Side-chain changes in a nanobody designed against a bacterial restriction endonuclease

A surface that mixes charged, polar and hydrophobic groups poses a problem of compensation: a binder gains by covering the nonpolar parts, but has to replace the water it strips from the rest. The site studied here, on the restriction endonuclease of a bacterial type II restriction-modification system, was such a surface, formed from helices, strands and loops. All structures were computed, and every change in binding is a prediction rather than a measurement.

Target sequence: MSSHTSSFGSFIAKNGFLNEKEVAQKFNNYLNDKDAQAWLIIMGYNLNKIEHVKASVLSGYKADINVIIQIKLKQALDSENLQVKLVSNQKGFNQIDKRKLKSYQEMWNIPPNIYQLLAYFIGELKPTRKDIKYPNKRMLINEFSHTEQQELLTWLNDNKMLIVSDILKGRGEFCAEWVLVIQKIDFNMKWALKNINEVMQHYFDDGSVEISKKGSLRIGKITIQRKGGDNGRESANMLQFKIDPTELLG

Starting nanobody sequence: EVQLVESGGGLVQPGGSLRLSCAASGFTFSYYRMYWVRQAPGKGLEWVATIKPDGRSTYYVDSVKGRFTISRDNAKKSLYLQMNSLRAEDTAVYYCAREPSSVVGPGDYYDAFAYRGQGTLVTVSS

Predicted starting complex, target first:
């Protein structure tokens, strides 16, 4: 299982805003940080009962979160698994998960016929057809036959709950429990802290599975596309899931 | 609307037991961590116990650890507090509380227990 989804926080840092390391530092300095105090209170902690807070960025882990917060109380050690989503725009889709198709095959036991369709979609398999938008590179979903499109949509519809849970929450001890969205535009900062179940319900939405107008896929409010930005290059032969995190702000 | 209705309180002698119940409605119960909090006469709210949505992780204030047990039944949308070996200092109004919904900040004030019921009185007296 690949954990290379840690790039979400890196996008924010590249643009000069908070990164997940700085979010961890805010928790570590919570006594002097009103936002971190609010986050701990929302998570259910009485600040006066906390002996120690240690927040760490999960760098290099195969994890579905990017910050873990350990809270030492007098006779307990609690932990909270936090996925931080940092945004610098009023709205816009951000990557939430991106892996080679083989990784998703192992996670979801993707049947061979569905794997082949997705492999053409991301360019892992090169189409020989010349009557498509990206000859010799990849296919859009709407370029598959009607039967192939229906097979893919049926498979997605049958597996949408597992897919949404795996890409937003993850599995095991490092599965997400909270999502913290921080939006910083100029010098104005807003944040929202939501439990993972509310987040999953929000983006699952009505559970619809559709082919987008641009020939990609969608589950509810989650877009599923080939990694963008390099139009058919080998480095973009990955399946990518995206959401608009600003929807959690309001 | 979020609704939480506590029951099961009453008068009990020291060393006795009570089981509190909380009926939840107006929200998807299994999504949220739940709490018991209490308010002794003339005092503020005190957190007593927490249970995470899956029912497996539970946490207790030191003064009740080993005597109280929080549990939940997600199918019945119910939260429970089994209180054993009760002491006079356990006398309080007990409230069932739900973790807050999405909170947008920054802001001036946050109350983790704002979503709570009207409470049920537990009196431990000889």
């Amino acid at each position: 299982m690949s954990s290379h989804t840690s790039s979400f926080g890196s996008f924010i840092a590249k643009n000069g805003f908070l990164n997940e390391k700085e979010v961890a530092q805010k928790f570590n300095n919570y006594l002097n940080d009103k936002d971190a105090q609010a986050w701990l209170i929302i998570m259910g902690y009485n600040l006066n009962k906390i002996e120690h807070v240690k927040a760490s960025v999960l760098s290099g882990y195969k994890a579905d979160i990017n910050v873990i917060i350990q809270i030492k109380l007098k006779q307990a050690l609690d932990s909270e698994n936090l996925q931080v989503k940092l945004v610098s725009n009023q709205k816009g889709f951000n990557q939430i998960d991106k892996r080679k198709l083989k990784s998703y095959q192992e996670m979801w036991n993707i049947p061979p016929n569905i794997y082949q369709l997705l492999a053409y979609f991301i360019g892992e398999l090169k189409p020989t057809r010349k009557d498509i938008k990206y000859p010799n590179k990849r296919m859009l979903i709407n370029e598959f036959s009607h039967t192939e499109q229906q097979e893919l949509l049926t498979w997605l519809n049958d597996n949408k709950m597992l897919i949404v849970s795996d890409i937003l929450k993850g599995r095991g001890e490092f599965c997400a429990e909270w999502v913290l969205v921080i939006q910083k535009i100029d010098f104005n900062m807003k944040w929202a802290l939501k439990n993972i179940n509310e987040v999953m319900q929000h983006y699952f939405d009505d559970g619809s599975v559709e082919i987008s107008k641009k020939g990609s896929l969608r589950i509810g409010k989650i877009t599923i596309q080939r990694k963008g930005g390099d139009n058919g290059r080998e480095s973009a032969n990955m399946l990518q899931f995206k959401i608009d995190p600003t929807e959690l702000l309001g | 609307e979020v609704q939480l209705v506590e029951s099961g309180g009453g008068l009990v002698q020291p060393g006795g037991s009570l089981r509190l119940s909380c009926a939840a409605s107006g929200f998807t119960f299994s999504y949220y961590r739940m709490y018991w909090v209490r308010q002794a006469p003339g005092k503020g709210l005190e957190w007593v116990a927490t249970i995470k949505p899956d029912g497996r992780s539970t946490y207790y204030v030191d003064s009740v650890k080993g005597r109280f047990t929080i549990s939940r039944d997600n199918a019945k949308k119910s939260l429970y507090l089994q209180m054993n070996s009760l002491r006079a200092e356990d006398t309080a109004v007990y409230y069932c509380a739900r973790e807050p919904s999405s909170v947008v900040g920054p802001g001036d004030y946050y109350d983790a227990f704002a979503y709570r019921g009207q409470g049920t009185l537990v009196t431990v007296s000889s």

Residues are numbered sequentially along each chain, not by an antibody scheme. Each design was made from and compared with the reference, meaning the best design up to that point, initially the starting nanobody.

The first design, R33M in CDR1, scored far below the reference. The binder's Arg33 had formed a salt bridge with target Glu80, hydrogen-bonded to the backbone of Met43 and rested against Trp178. With methionine, no reliable binding arrangement was predicted. Methionine is long and flexible but has neither a charge nor a side-chain hydrogen-bond donor, which suggested that arginine's polar tip mattered.

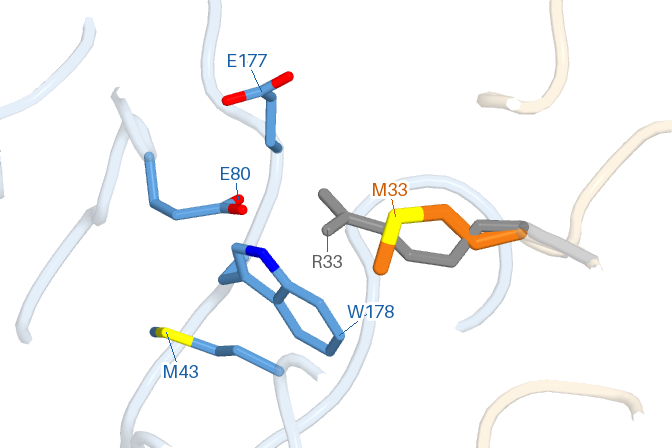
R33M laid onto the reference pose, with the old side chain in gray, the new one in orange and target Met43, Glu80, Glu177 and Trp178 in blue. The close-ups each come from a single predicted structure, whose polar contacts are dashed; the text goes by what most predictions agree on, which may be fewer bonds.

With S101Y+S102I in CDR3, the modelled interaction became much weaker. Ser101 had only grazed target Leu193 and Glu198, while Ser102 lay against Lys194. The variant could not be placed with confidence. Bulky side chains may have crowded a stretch of loop that ran close to the target, although the effects of the two mutations could not be separated.

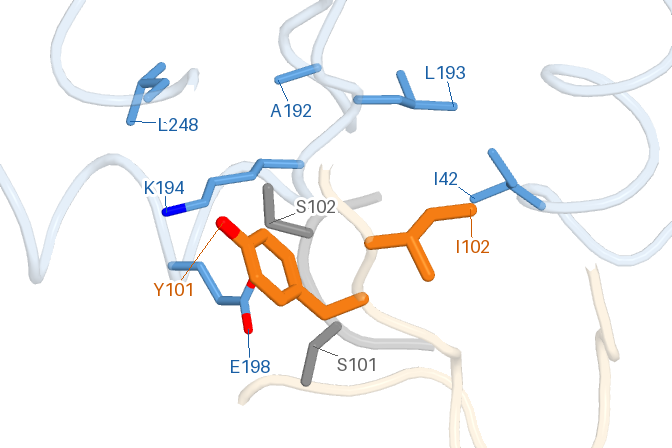
S101Y+S102I laid onto the reference pose, with target Ile42, Ala192, Leu193, Lys194, Glu198 and Leu248.

R33Y came out far behind in the prediction and gave no dependable pose. Tyrosine can donate a hydrogen bond and could in principle stack on target Trp178, but it cannot form a salt bridge with Glu80. As with methionine, the missing positive charge was a likely cause.

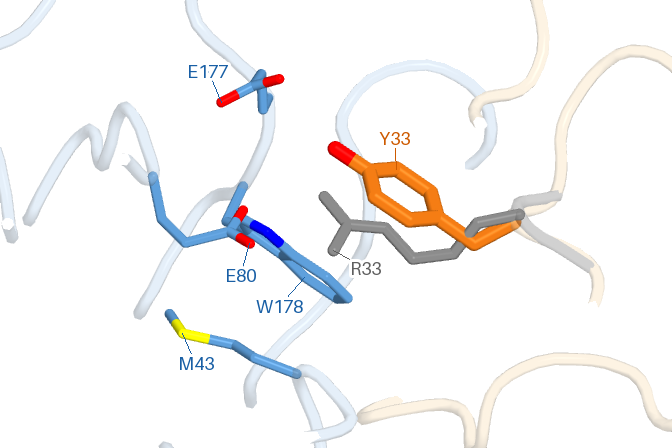
R33Y laid onto the reference pose, with target Met43, Glu80, Glu177 and Trp178.

At the neighbouring CDR1 position, Y32N scored far below the reference. Tyr32 had both leaned on target Glu198 and hydrogen-bonded to it, and without it the binding mode was uncertain. Asparagine also carries a donor, but it was probably too short to stand in for a hydroxyl held at the end of a ring.

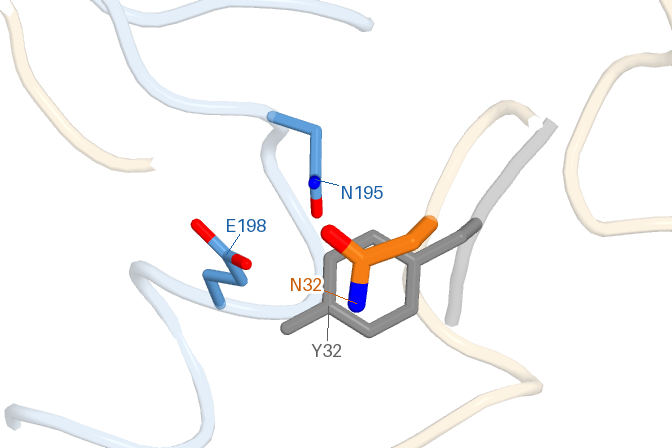
Y32N with target Asn195 and Glu198.

Y32D greatly weakened the modelled interaction, again leaving no trustworthy pose. Aspartate would bring a negative charge near target Glu198. Because neutral asparagine had also fared badly, however, the loss of tyrosine's ring and reach was the simpler explanation for both.

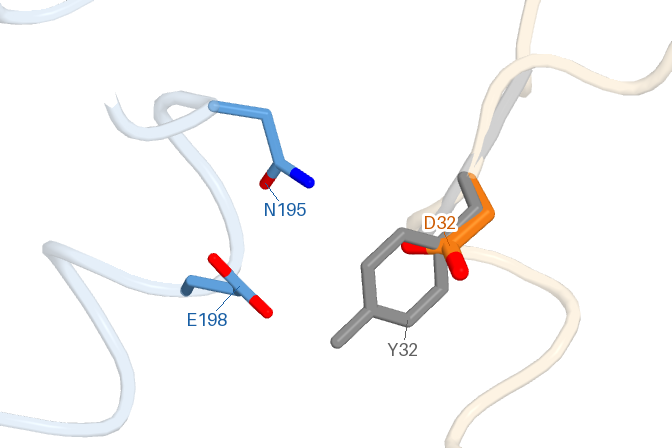
Y32D laid onto the reference pose, with target Asn195 and Glu198.

The CDR3 mutation A112F came out behind in the prediction. Ala112 had sat against target Ile41, and phenylalanine reached both Ile41 and Ile42. At the same time, the binder's Tyr110 lost its packing against target Ala38 and Trp191. The larger ring appeared to gain its own contact at the expense of a neighbour's.

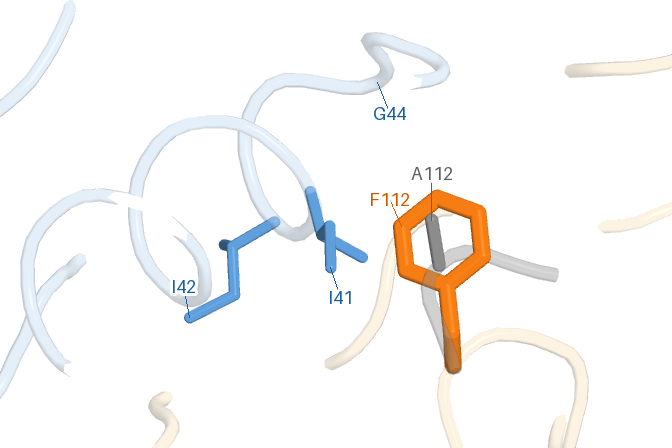
A112F with target Ile41, Ile42 and Gly44.

S101N scored below the reference. Serine had brushed target Leu193 and Glu198, whereas asparagine brushed only Glu198. So small a change in contacts did not explain the result, though the position may have had little room for a larger side chain.

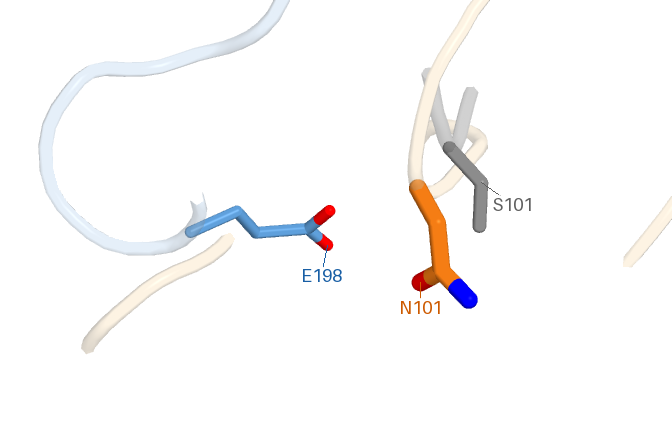
S101N with target Glu198.

The modelled interaction also weakened with S101T+S102T. The serines had lain beside target Leu193, Lys194 and Glu198, but the variant's placement was too uncertain to assign new contacts. Threonine keeps the hydroxyl and adds a methyl branch next to the backbone, which may have hindered the loop at either position.

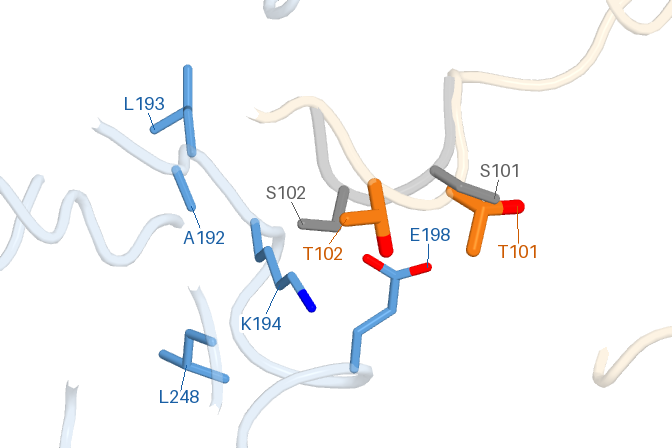
S101T+S102T with target Ala192, Leu193, Lys194, Glu198 and Leu248.

Y59V+A112P came out ahead in the prediction, and both mutations were carried into the new reference. In CDR2, Tyr59 had packed against target Asp78, whereas valine only skimmed Leu73 and Asp78. Pro112 kept alanine's contact with target Ile41. These contacts offered no clear reason for the gain. Proline may have steadied CDR3 by restricting its backbone, but neither mutation was tested alone.

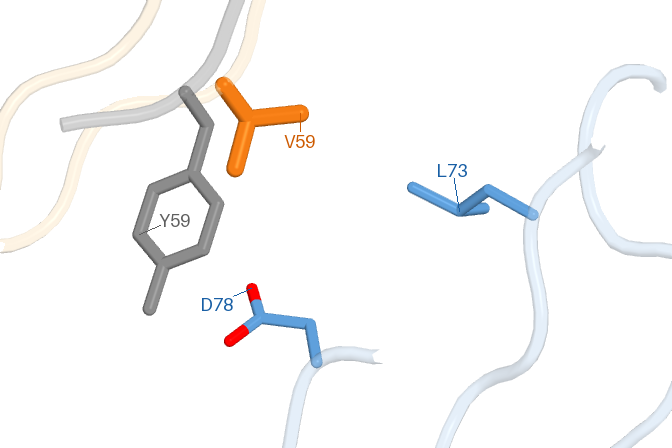
Y59V with target Leu73 and Asp78.

S102T+G105R scored far below this new reference. Thr102 stayed against target Lys194 but lacked the backbone hydrogen bond that Ser102 now made to Glu198. Gly105 had been hydrogen-bonded to target Trp191, backbone to backbone, whereas Arg105 hardly touched it. Elsewhere, binder Lys52 lost a salt bridge to target Asp78, and binder Glu99 gained contact with Trp178. The broken backbone bonds were a plausible cause, with each mutation's share unknown.

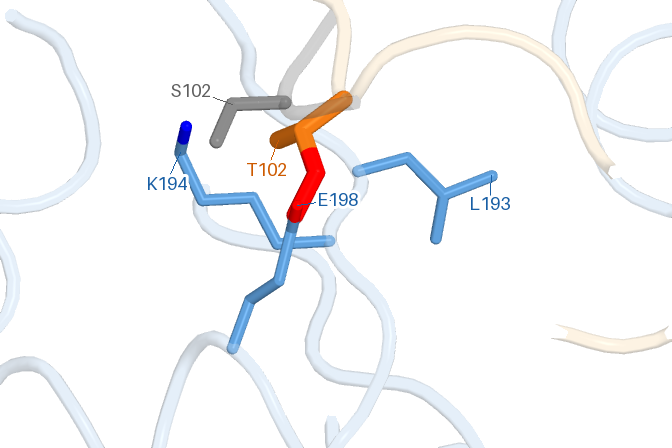
S102T with target Leu193, Lys194 and Glu198.

R33M, repeated in the Y59V+A112P background, fell far behind in the prediction. Arg33 had still engaged target Met43, Glu80 and Trp178, and methionine once more gave no credible complex. The changes at positions 59 and 112 had evidently not made the arginine dispensable.

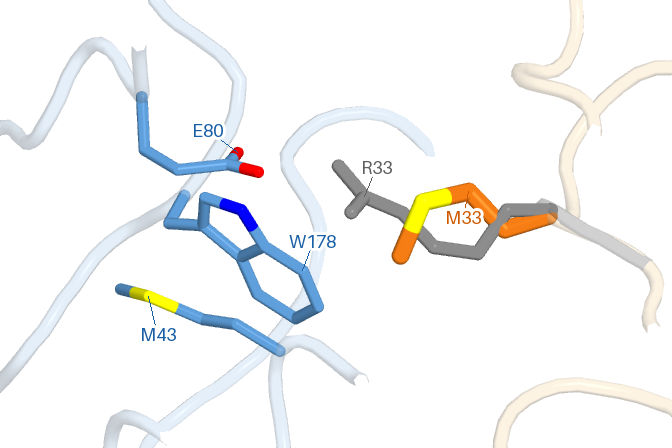
R33M laid onto the reference pose, with target Met43, Glu80 and Trp178.

With S101G, the modelled interaction became much stronger, and this design became the reference. In place of serine's glancing contacts with target Leu193 and Glu198, glycine formed a backbone-to-backbone hydrogen bond with Asn195. Binder Tyr110 also gained contact with target Ile42. Having no side chain, glycine probably let the loop approach more closely or adopt otherwise unfavorable backbone angles. That reading fitted the poorer results of all the designs with a larger residue here.

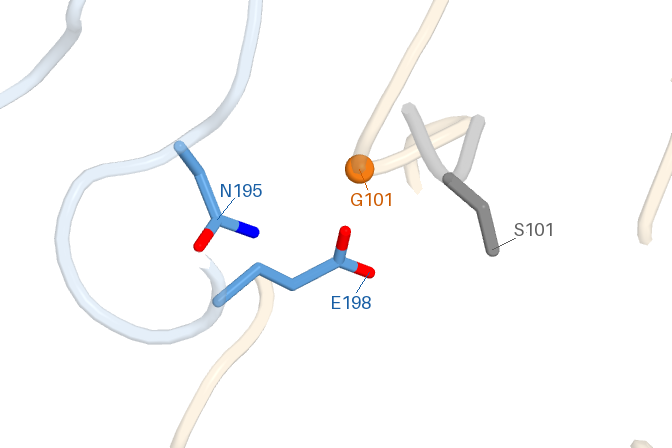
S101G with target Asn195 and Glu198.

K52E+V103T scored far below the reference, with no reliable pose. Lys52 in CDR2 had formed salt bridges with target Asp78 and Glu177 and a hydrogen bond to the Ser79 backbone. Val103 in CDR3 had nestled against target Ile42 and Trp191 while pairing its backbone with that of Leu193. Glutamate would face like charges, and threonine would put a hydroxyl into a hydrophobic patch, so either could have accounted for the loss.

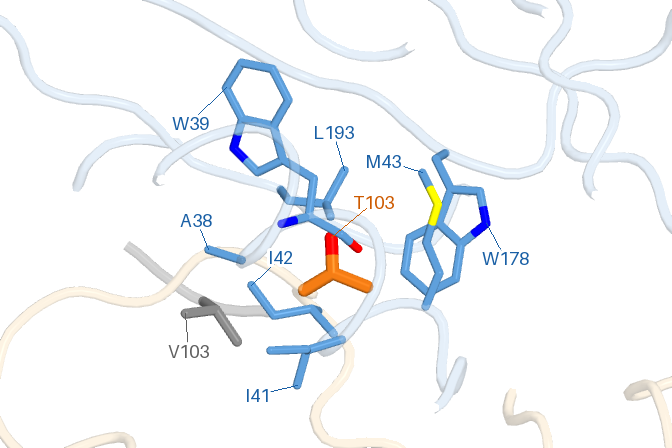
V103T laid onto the reference pose, with target Ala38, Trp39, Ile41, Ile42, Met43, Trp178 and Leu193.

R56T left the modelled interaction essentially unchanged and was not kept. Neither arginine nor threonine at this CDR2 position made a persistent contact with the target. Positive charge therefore seemed to matter where it met a specific partner, more than as a general property of the binder.

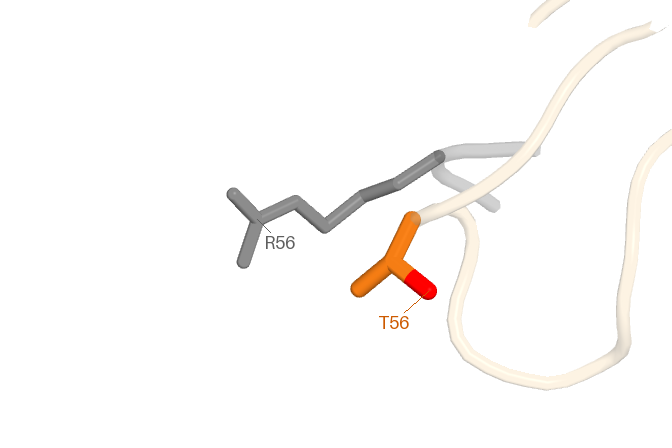
R56T, with no target residue close enough to be drawn.

G105F scored about level with the reference, which retained glycine. Phenylalanine preserved the backbone hydrogen bond with target Trp191 and also packed against that residue. Binder Ser102 gained a hydrogen bond to target Glu198, and binder Val104 and Pro106 gained contacts with Leu249 and Lys190, respectively. Binder Tyr110, however, lost its contact with Trp191, which may have offset these additions.

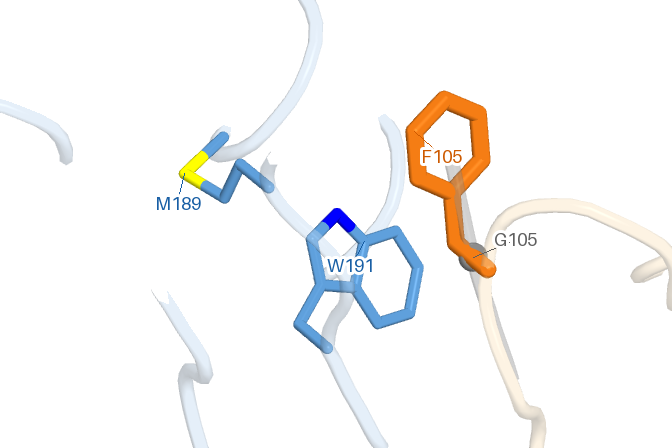
G105F with target Met189 and Trp191.

E99N+G105R came out far behind in the prediction. Glu99 in CDR3 had lain against target Asn195 and hydrogen-bonded to it, whereas asparagine only grazed Ile42, Met43, Gly44 and Trp178. Arg105 again lacked the backbone bond to target Trp191. Hydrogen bonds were also lost from the binder's Tyr31 backbone to target Asn195 and Asn197, and from binder Lys65 to the Gln75 backbone. Both designs containing G105R had thus fared badly, though neither isolated it, and the tolerance of phenylalanine argued against size alone as the cause.

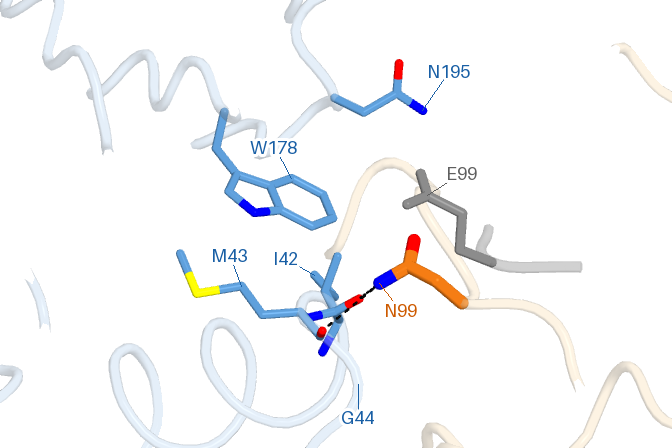
E99N with target Ile42, Met43, Gly44, Trp178 and Asn195.

V59L strengthened the modelled interaction and was kept. Valine had scarcely reached target Leu73 and Asp78, while leucine packed against both. Its extra carbon probably closed the gap, bringing a nonpolar surface up to Leu73.

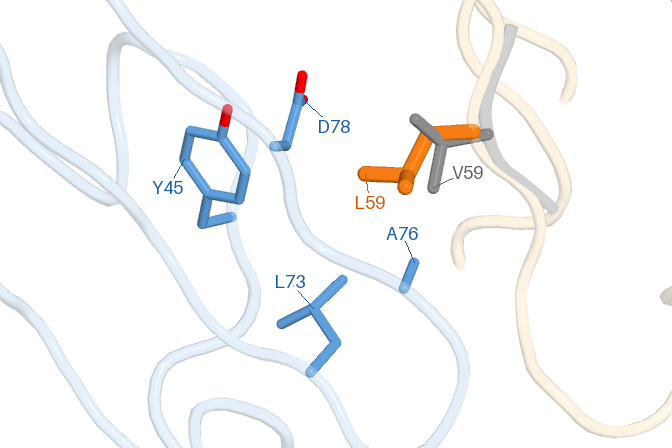
V59L with target Tyr45, Leu73, Ala76 and Asp78.

The best design overall carried Y59L+S101G+A112P relative to the starting nanobody. It scored far above the start, and its interface was predicted with confidence.

Final nanobody sequence: EVQLVESGGGLVQPGGSLRLSCAASGFTFSYYRMYWVRQAPGKGLEWVATIKPDGRSTLYVDSVKGRFTISRDNAKKSLYLQMNSLRAEDTAVYYCAREPGSVVGPGDYYDPFAYRGQGTLVTVSS

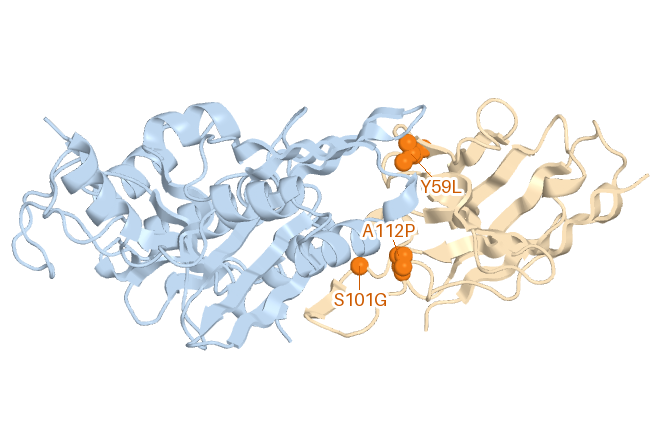
The final complex, with the target in pale blue, the binder in pale orange and the side chains that differ from the start as orange spheres.

For this target, the predictions favored a CDR3 whose backbone could pair with the target strand, with binder residues 101, 103 and 105 hydrogen-bonded to Asn195, Leu193 and Trp191. Glycine was strongly preferred at 101, while 105 accepted glycine or phenylalanine. Binder Val103, Tyr110 and Pro112 covered the hydrophobic patch of target Ala38, Ile41, Ile42 and Trp191, although proline's own contribution was not isolated. At binder position 59, leucine suited target Leu73 and Asp78 better than the shorter valine.

Opposite the target's acidic residues, the predictions favored long side chains with complementary tips: Arg33 for Glu80, Tyr32 for Glu198 and probably Lys52 for the cluster around Glu177. They disfavored uncharged replacements at 33, short polar residues at 32, enlargement at 101 and a bulky ring at 112. On the weaker evidence of paired mutations, they also argued against glutamate at 52, asparagine in place of Glu99, branched residues at 102, threonine at 103 and arginine at 105. Added aromatic bulk in CDR3 brought no predicted benefit where it cost Tyr110 its existing contacts.